The target was a bacterial DUF4313 domain-containing protein.

Target sequence: MDITFAIVRAENADYLCHHANGIYVDVSNPMRTFVAGEDKFRLIEPDRSLERKEYRFRGQNCYLVPRFYANGWLALLLQSVEDESEYIVLSVNLEEMDALGLPDRTFIDVNHYPDAMAFLSANGLATDSGYKRRSGFVEYPMVMLNLALIYQHFPKTFQEADIDCF

Starting binder sequence: GIKELIKEIKELIEELPASYEYKEVLPIFITLAELSKPPIAKRYIGRAMYVVIKINKGKNPSDIEIKLLKLMEELKKAV

Every structure and every effect on binding described here came from a computer model's assessment of the interface, and none was measured.

The first trial changed the binder's Val25 to Trp, and predicted affinity fell sharply. This valine, in the binder's second helix, had rested against the target's own Val25, a strand residue. With tryptophan there, the binder could not be placed reliably on the target, which suggested that the large double ring did not fit the space.

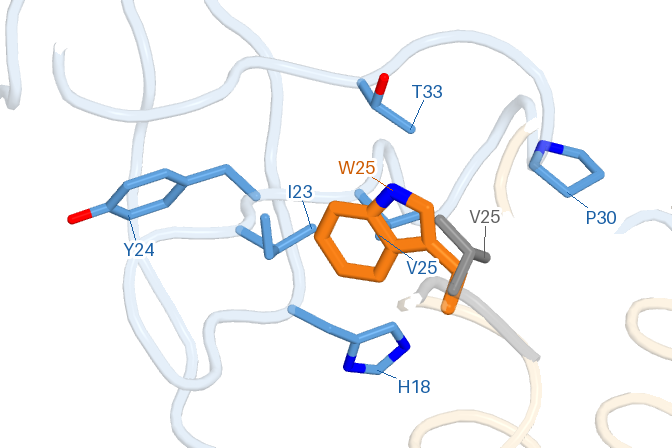
Binder Val25 to Trp is overlaid on the earlier pose, with the old side chain gray, the new one orange, and target residues including Ile23, Val25 and Pro30 blue. Each close-up shows one of several predicted models, with close polar atoms joined by dashes; a bond that most other predictions lack is treated as absent in the text.

The second trial made three replacements in the binder's third helix, Ile40 to Trp, Arg47 to Val and Val51 to Ser, and ranked lower than the start. Ile40 had lain against target Ile163, while Val51 had grazed target Pro30 and Met31. Arg47 had hydrogen-bonded to the backbone of target Val27 and leaned on target Pro30 and Pro103. The variant had no dependable bound arrangement, and the loss could not be assigned to any one replacement.

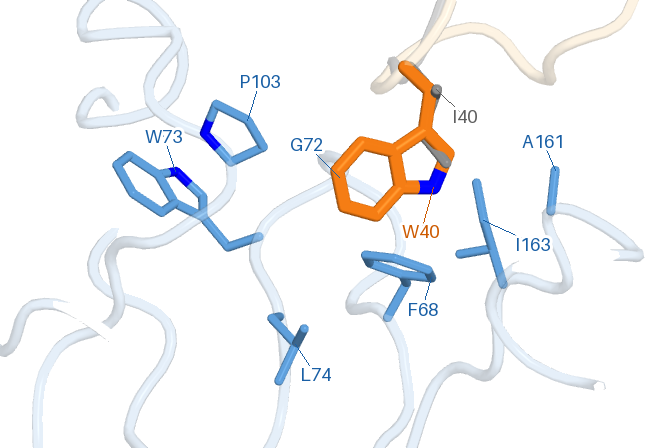
Binder Ile40 to Trp is overlaid on the earlier pose near target Gly72, Pro103 and Ile163.

Changing binder Tyr22 to Asp in the third trial was predicted to be severely damaging. From a loop, the tyrosine had covered target Met31 and Thr33 and made a hydrogen bond to the Met31 backbone. No convincing complex emerged with aspartate. One possible cause was its negative charge, which is costly to shield from water without a suitable partner.

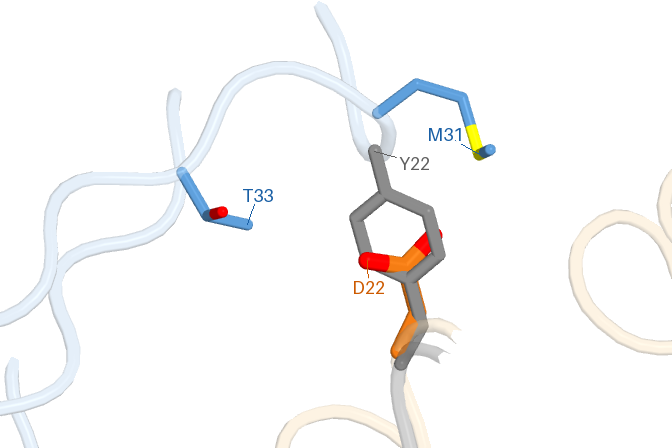
Binder Tyr22 to Asp is superimposed on the earlier pose beside target Met31 and Thr33.

The fourth trial, binder Val51 to Asn, was far inferior by the score. Valine had only brushed target Pro30 and Met31, yet the variant's placement became uncertain. A polar amide may have suited those nonpolar neighbors poorly, although so light a contact did not explain the size of the loss.

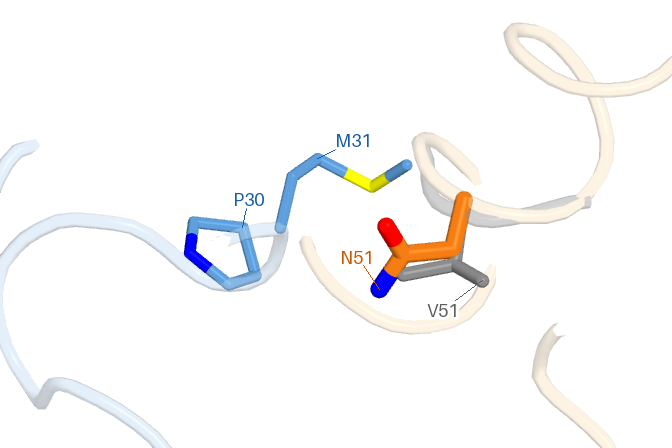
Binder Val51 to Asn is laid onto the earlier pose next to target Pro30 and Met31.

In the fifth trial, binder Thr31 to Asn was expected to hurt binding greatly. The threonine, in the second helix, had sat against target Ile3, and no trustworthy pose was found without it. Both side chains are polar, but asparagine lacks threonine's methyl group and probably offered the isoleucine a poorer hydrophobic surface.

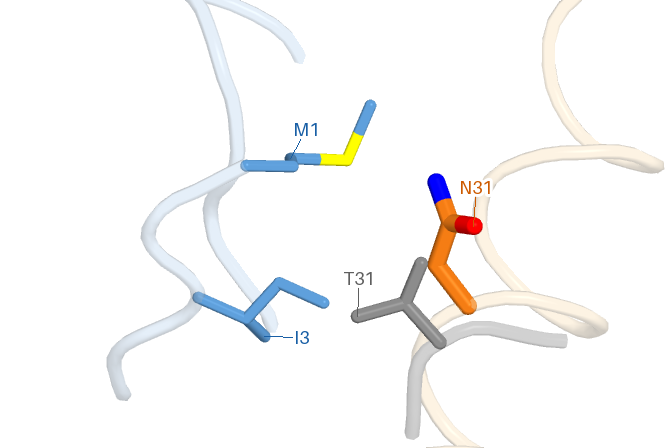
Binder Thr31 to Asn is shown with target Met1 and Ile3.

Binder Arg47 to Lys, the sixth trial, ranked lower than the start. Lysine kept the positive charge, but the binder no longer had a well-defined position. Charge alone therefore seemed unable to stand in for arginine's hydrogen bond to the backbone of target Val27 and its fit against target Pro30 and Pro103.

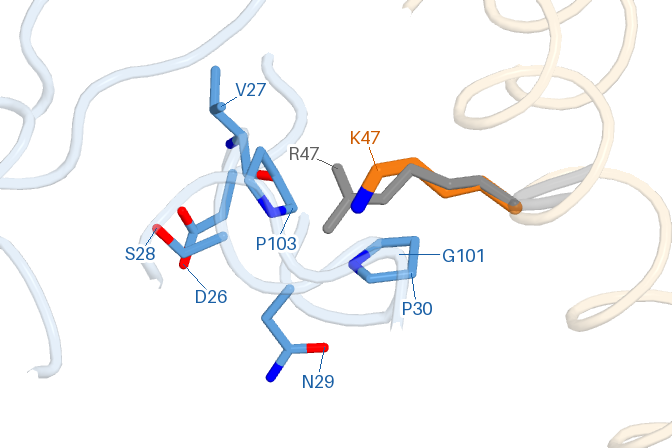
Binder Arg47 to Lys is overlaid on the earlier pose among target Val27, Pro30 and Pro103.

The seventh trial changed binder Lys54 to Glu, and predicted affinity rose. Both side chains reached from the third helix to lie against target Met31, so the contacts did not explain the gain. The charge reversal may have improved the wider electrostatics while glutamate's methylene groups preserved the packing. This variant replaced the start as the best design so far.

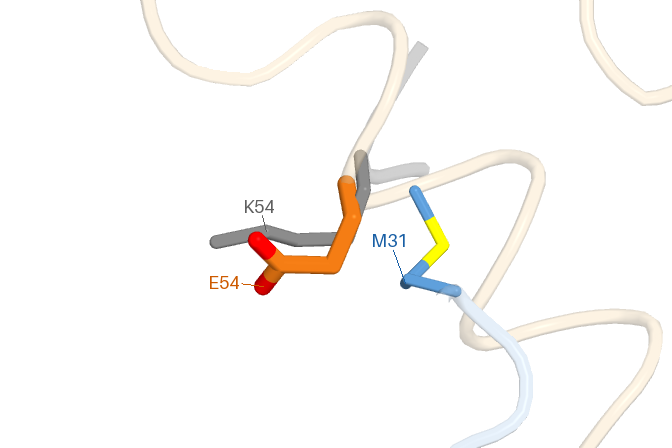
Binder Lys54 to Glu appears beside target Met31.

Binder Glu24 to Gly was predicted to be advantageous in the eighth trial. The glutamate, in the second helix, had pressed against target Ile23, which glycine hardly reached, and binder Ile28 also lost a contact with target Met1. Reduced packing offered no obvious reason for a gain, though removing a charge from beside a hydrophobic residue may have helped. Gly24 was carried forward with Glu54.

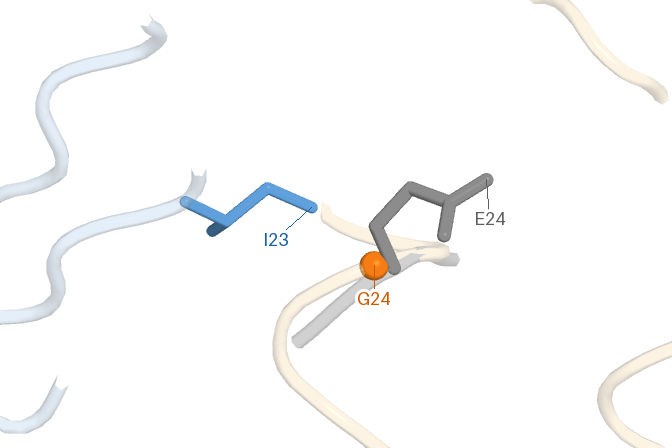
Binder Glu24 to Gly is shown next to target Ile23.

The ninth trial, binder Val25 to Leu, ranked far below the best design so far. Where valine had fitted against target Val25, leucine left the binder without a reliable placement. Leucine is also hydrophobic but is one carbon larger and branches farther from the backbone, so the site appeared sensitive to even modest changes of size and shape.

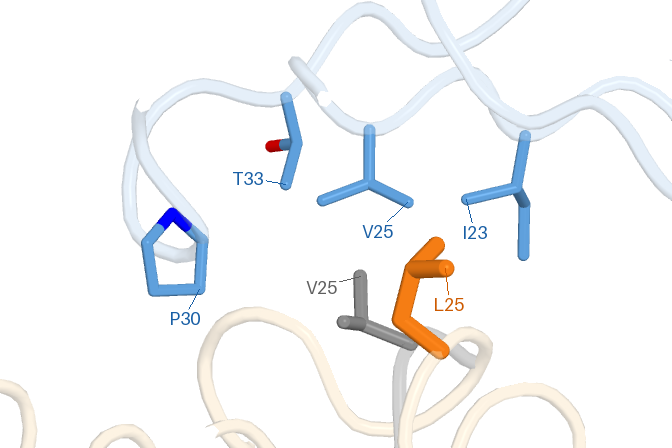
Binder Val25 to Leu is superimposed on the earlier pose near target Ile23, Val25 and Thr33.

In the tenth trial, binder Tyr50 to Phe was predicted to be tolerated, with essentially no change in rank. Either ring, projecting from the third helix, lay against target Pro30 and Met31. The ring thus seemed to supply the useful contact, with little contribution from the hydroxyl. The best design so far kept Tyr50.

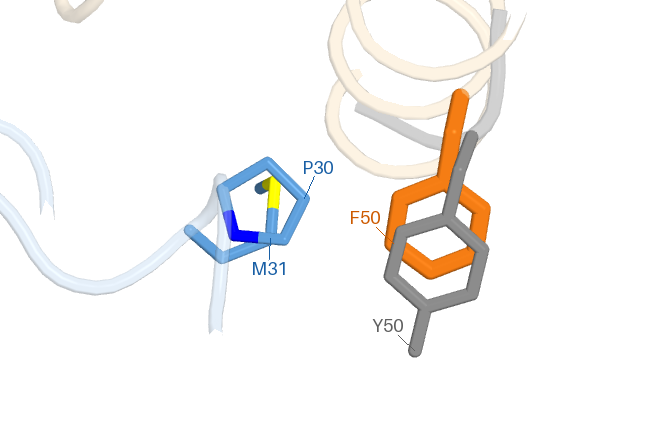
Binder Tyr50 to Phe is drawn with target Pro30 and Met31.

The eleventh trial, binder Tyr22 to Asn, was superior by the score. Asparagine exchanged the ring's packing on target Met31 and Thr33, and its bond to the Met31 backbone, for a hydrogen bond to Thr33. Elsewhere, binder Arg43 gained contact with target Met97, and binder Pro39 parted from target Asn71. Asparagine resembles aspartate in size but is neutral and can donate hydrogen bonds, which may explain their opposite outcomes, although they were tried in different backgrounds. Asn22 joined the best design so far.

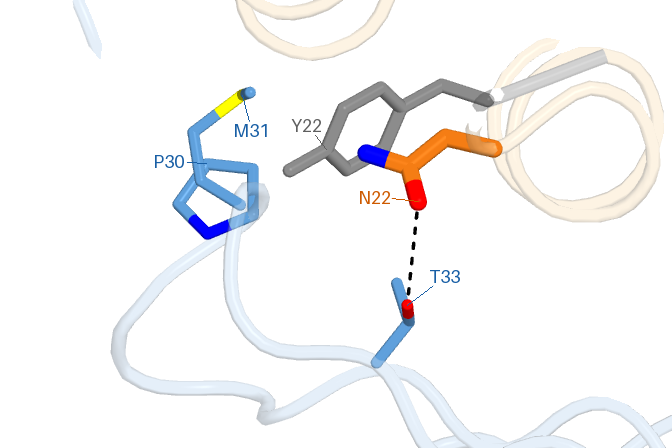
Binder Tyr22 to Asn appears with target Pro30, Met31 and Thr33.

With binder Arg43 to Lys in the twelfth trial, predicted affinity fell. In the best design so far, this third-helix arginine hydrogen-bonded to the backbone of target Asn71 and lay along target Met97, Leu100 and Gly101. Lysine touched only target Gly72. Binder Ile40 also lost target Phe166, and binder Arg47 lost target Pro30. Lysine's amine apparently could not reproduce the fit of arginine's broad, flat guanidinium group.

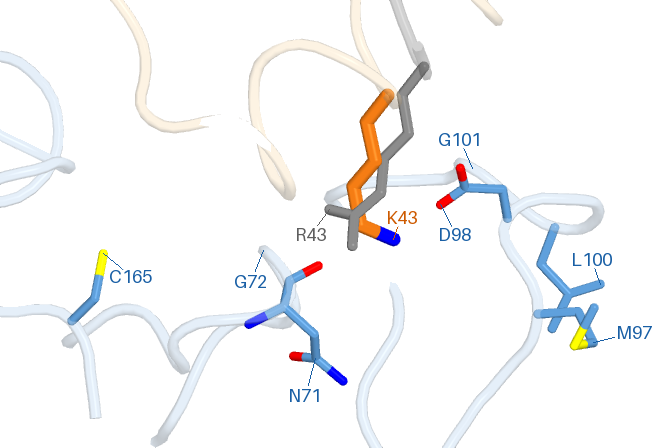
Binder Arg43 to Lys is shown among target Asn71, Gly72, Met97, Leu100 and Gly101.

The thirteenth trial combined binder Thr31 to Tyr, Tyr44 to Thr and Tyr50 to Ile, and was expected to hurt binding badly. Position 31 kept target Met1 but lost target Ile3. Tyr44, in the third helix, had rested on target His18 and Phe166, whereas threonine made no consistent contact. Position 50 held on to target Leu100 but gave up target Pro30 and Met31. Binder Ile40, Arg43 and Arg47 lost interactions too. The interface had thinned in several places, and no single replacement could be blamed.

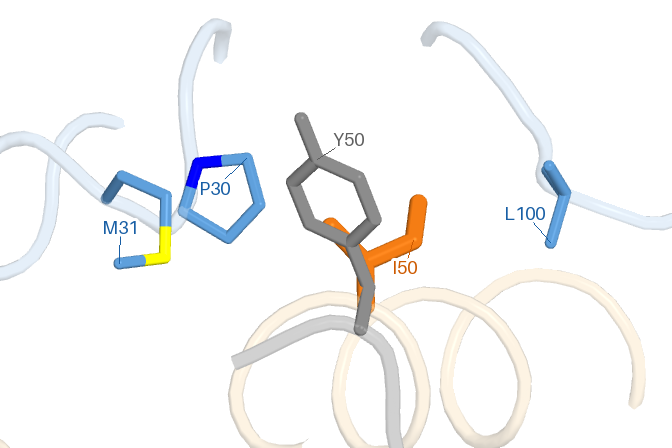
Binder Tyr50 to Ile is drawn beside target Pro30, Met31 and Leu100.

Binder Arg47 to Asp left predicted affinity about level in the fourteenth trial. By this stage, the arginine touched target Pro30 and Leu102 and hydrogen-bonded to the backbones of target Leu100 and Gly101. Aspartate kept only the Pro30 contact, and the binder shifted. Binder Pro39 met target Asn71, binder Arg43 traded target Met97 for Pro103, and binder Tyr44 gained a hydrogen bond to target His18. Meanwhile, binder Asn22 lost its bond to target Thr33, and binder Ile40 left target Phe166. Gains and losses may have balanced, and this design evidently did not need a positive charge at position 47. The replacement was not kept.

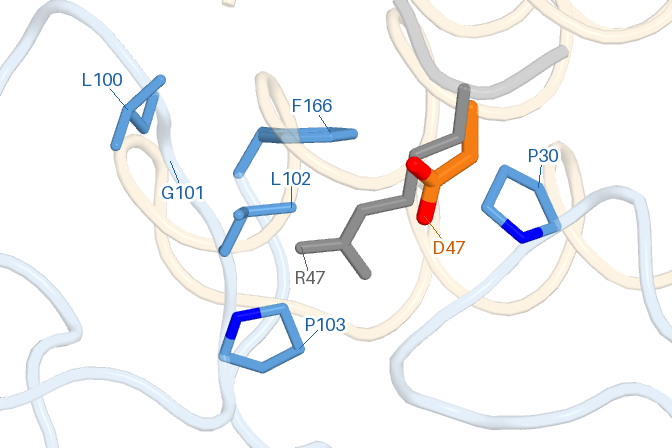
Binder Arg47 to Asp appears among target Pro30, Leu100, Gly101 and Leu102.

The fifteenth trial, binder Val25 to Phe, was predicted to be highly damaging. Valine had been nestled against target Val25 and Thr33, and phenylalanine gave no credible bound pose. Tryptophan, leucine and phenylalanine had all behaved alike, pointing to a site with little room for anything larger than valine.

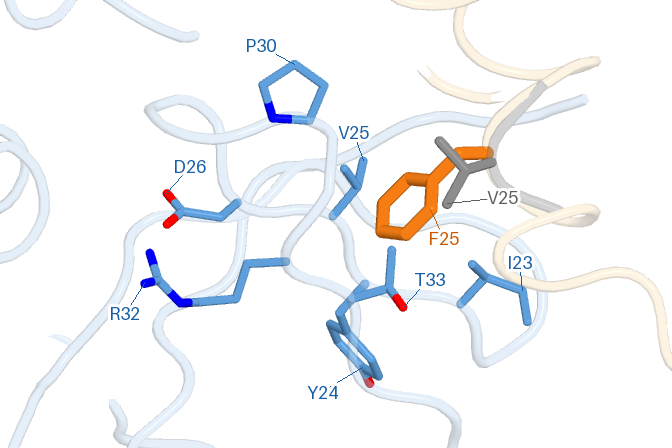
Binder Val25 to Phe is laid onto the earlier pose near target Val25, Pro30 and Thr33.

In the sixteenth trial, binder Tyr44 to Trp ranked much lower than the best design so far. Tryptophan still lay against target His18 and Phe166, and the only contact lost was between binder Arg43 and target Met97. The bulkier ring may have strained the fit, but the contacts did not account for so large a drop.

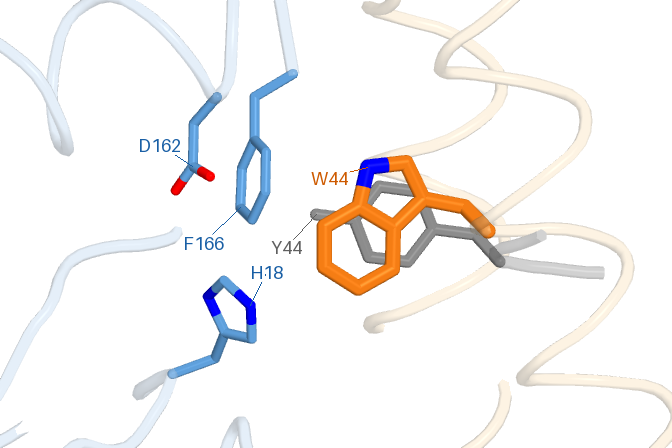
Binder Tyr44 to Trp is shown with target His18, Asp162 and Phe166.

The seventeenth trial combined binder Leu35 to Arg, Arg43 to Asn and Arg47 to Ser, and was expected to help binding. Leu35, in the second helix, had scarcely reached target Ile163, whereas arginine hydrogen-bonded to the backbone of target Met1. Asn43 gave up the old bond to target Asn71 and settled against target Ala99 and Gly101, bonding to the Gly101 backbone through both its side chain and its own backbone. Ser47 kept the contact with target Pro30 and a bond to the Gly101 backbone, but no longer engaged target Leu100 or Leu102.

The binder also shifted, bringing its Pro39 against target Asn71, its Ile40 against target Leu102, and its Tyr44 into a hydrogen bond with target His18. Binder Asn22 and Val25 lost their interactions with target Thr33, and binder Thr31 left target Met1. Shorter polar side chains may have let the third helix sit more snugly against the target's Gly101 loop, but none of these replacements was tried alone. All three were kept.

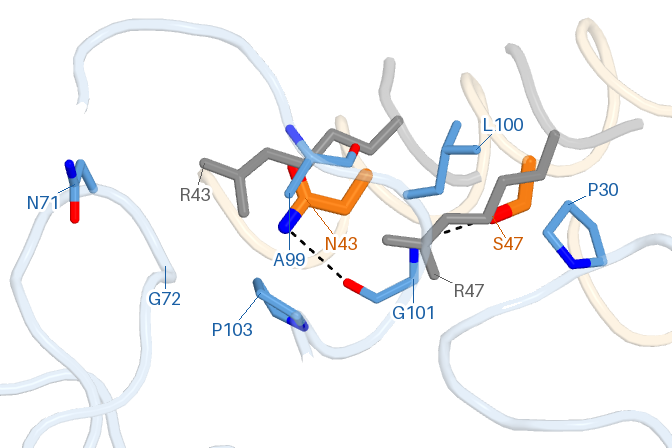
Binder Arg43 to Asn and Arg47 to Ser are drawn with target Pro30, Ala99, Leu100 and Gly101.

That variant was the best design overall. It ranked far higher than the start, had a confidently predicted interface, and carried Tyr22 to Asn, Glu24 to Gly, Leu35 to Arg, Arg43 to Asn, Arg47 to Ser and Lys54 to Glu.

Final binder sequence: GIKELIKEIKELIEELPASYENKGVLPIFITLAERSKPPIAKNYIGSAMYVVIEINKGKNPSDIEIKLLKLMEELKKAV

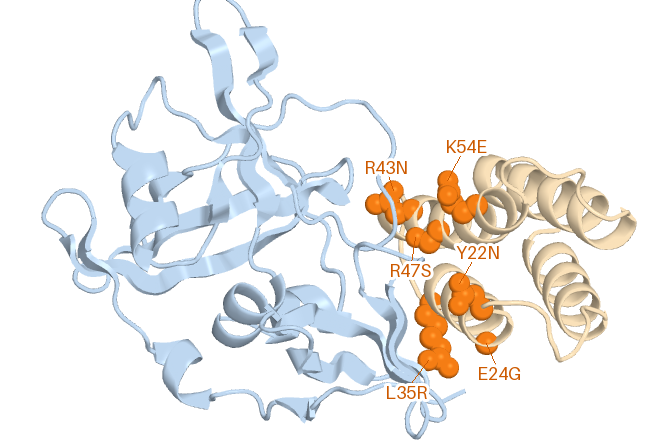
The whole final complex shows the target in pale blue and the binder in pale orange, with side chains that differ from the start as orange spheres.

For this target, the predictions favored a closely fitted, largely nonpolar face spread across two helices. On the binder's second helix, they preferred a compact valine at 25 against target Val25 and threonine at 31 against target Ile3. Binder Pro27, Ile28, Phe29 and Leu32 completed that surface but were never varied. On the third helix, they favored tyrosine at 44 against target His18, with an aromatic ring at 50 and a small hydrophobic residue at 51 over target Pro30 and Met31. Binder Ile40 added packing against target Gly72, Leu102 and Ile163.

Around that core, the predictions preferred the binder to carry neutral asparagine at 22, glycine over glutamate at 24, and glutamate over lysine at 54. As a set, they also favored arginine at 35 and short polar residues at 43 and 47, all hydrogen-bonded to the target's backbone. They argued against enlarging binder Val25 or Tyr44, placing asparagine at 31 or 51, putting aspartate at 22, and treating lysine as interchangeable with arginine at 43 or 47.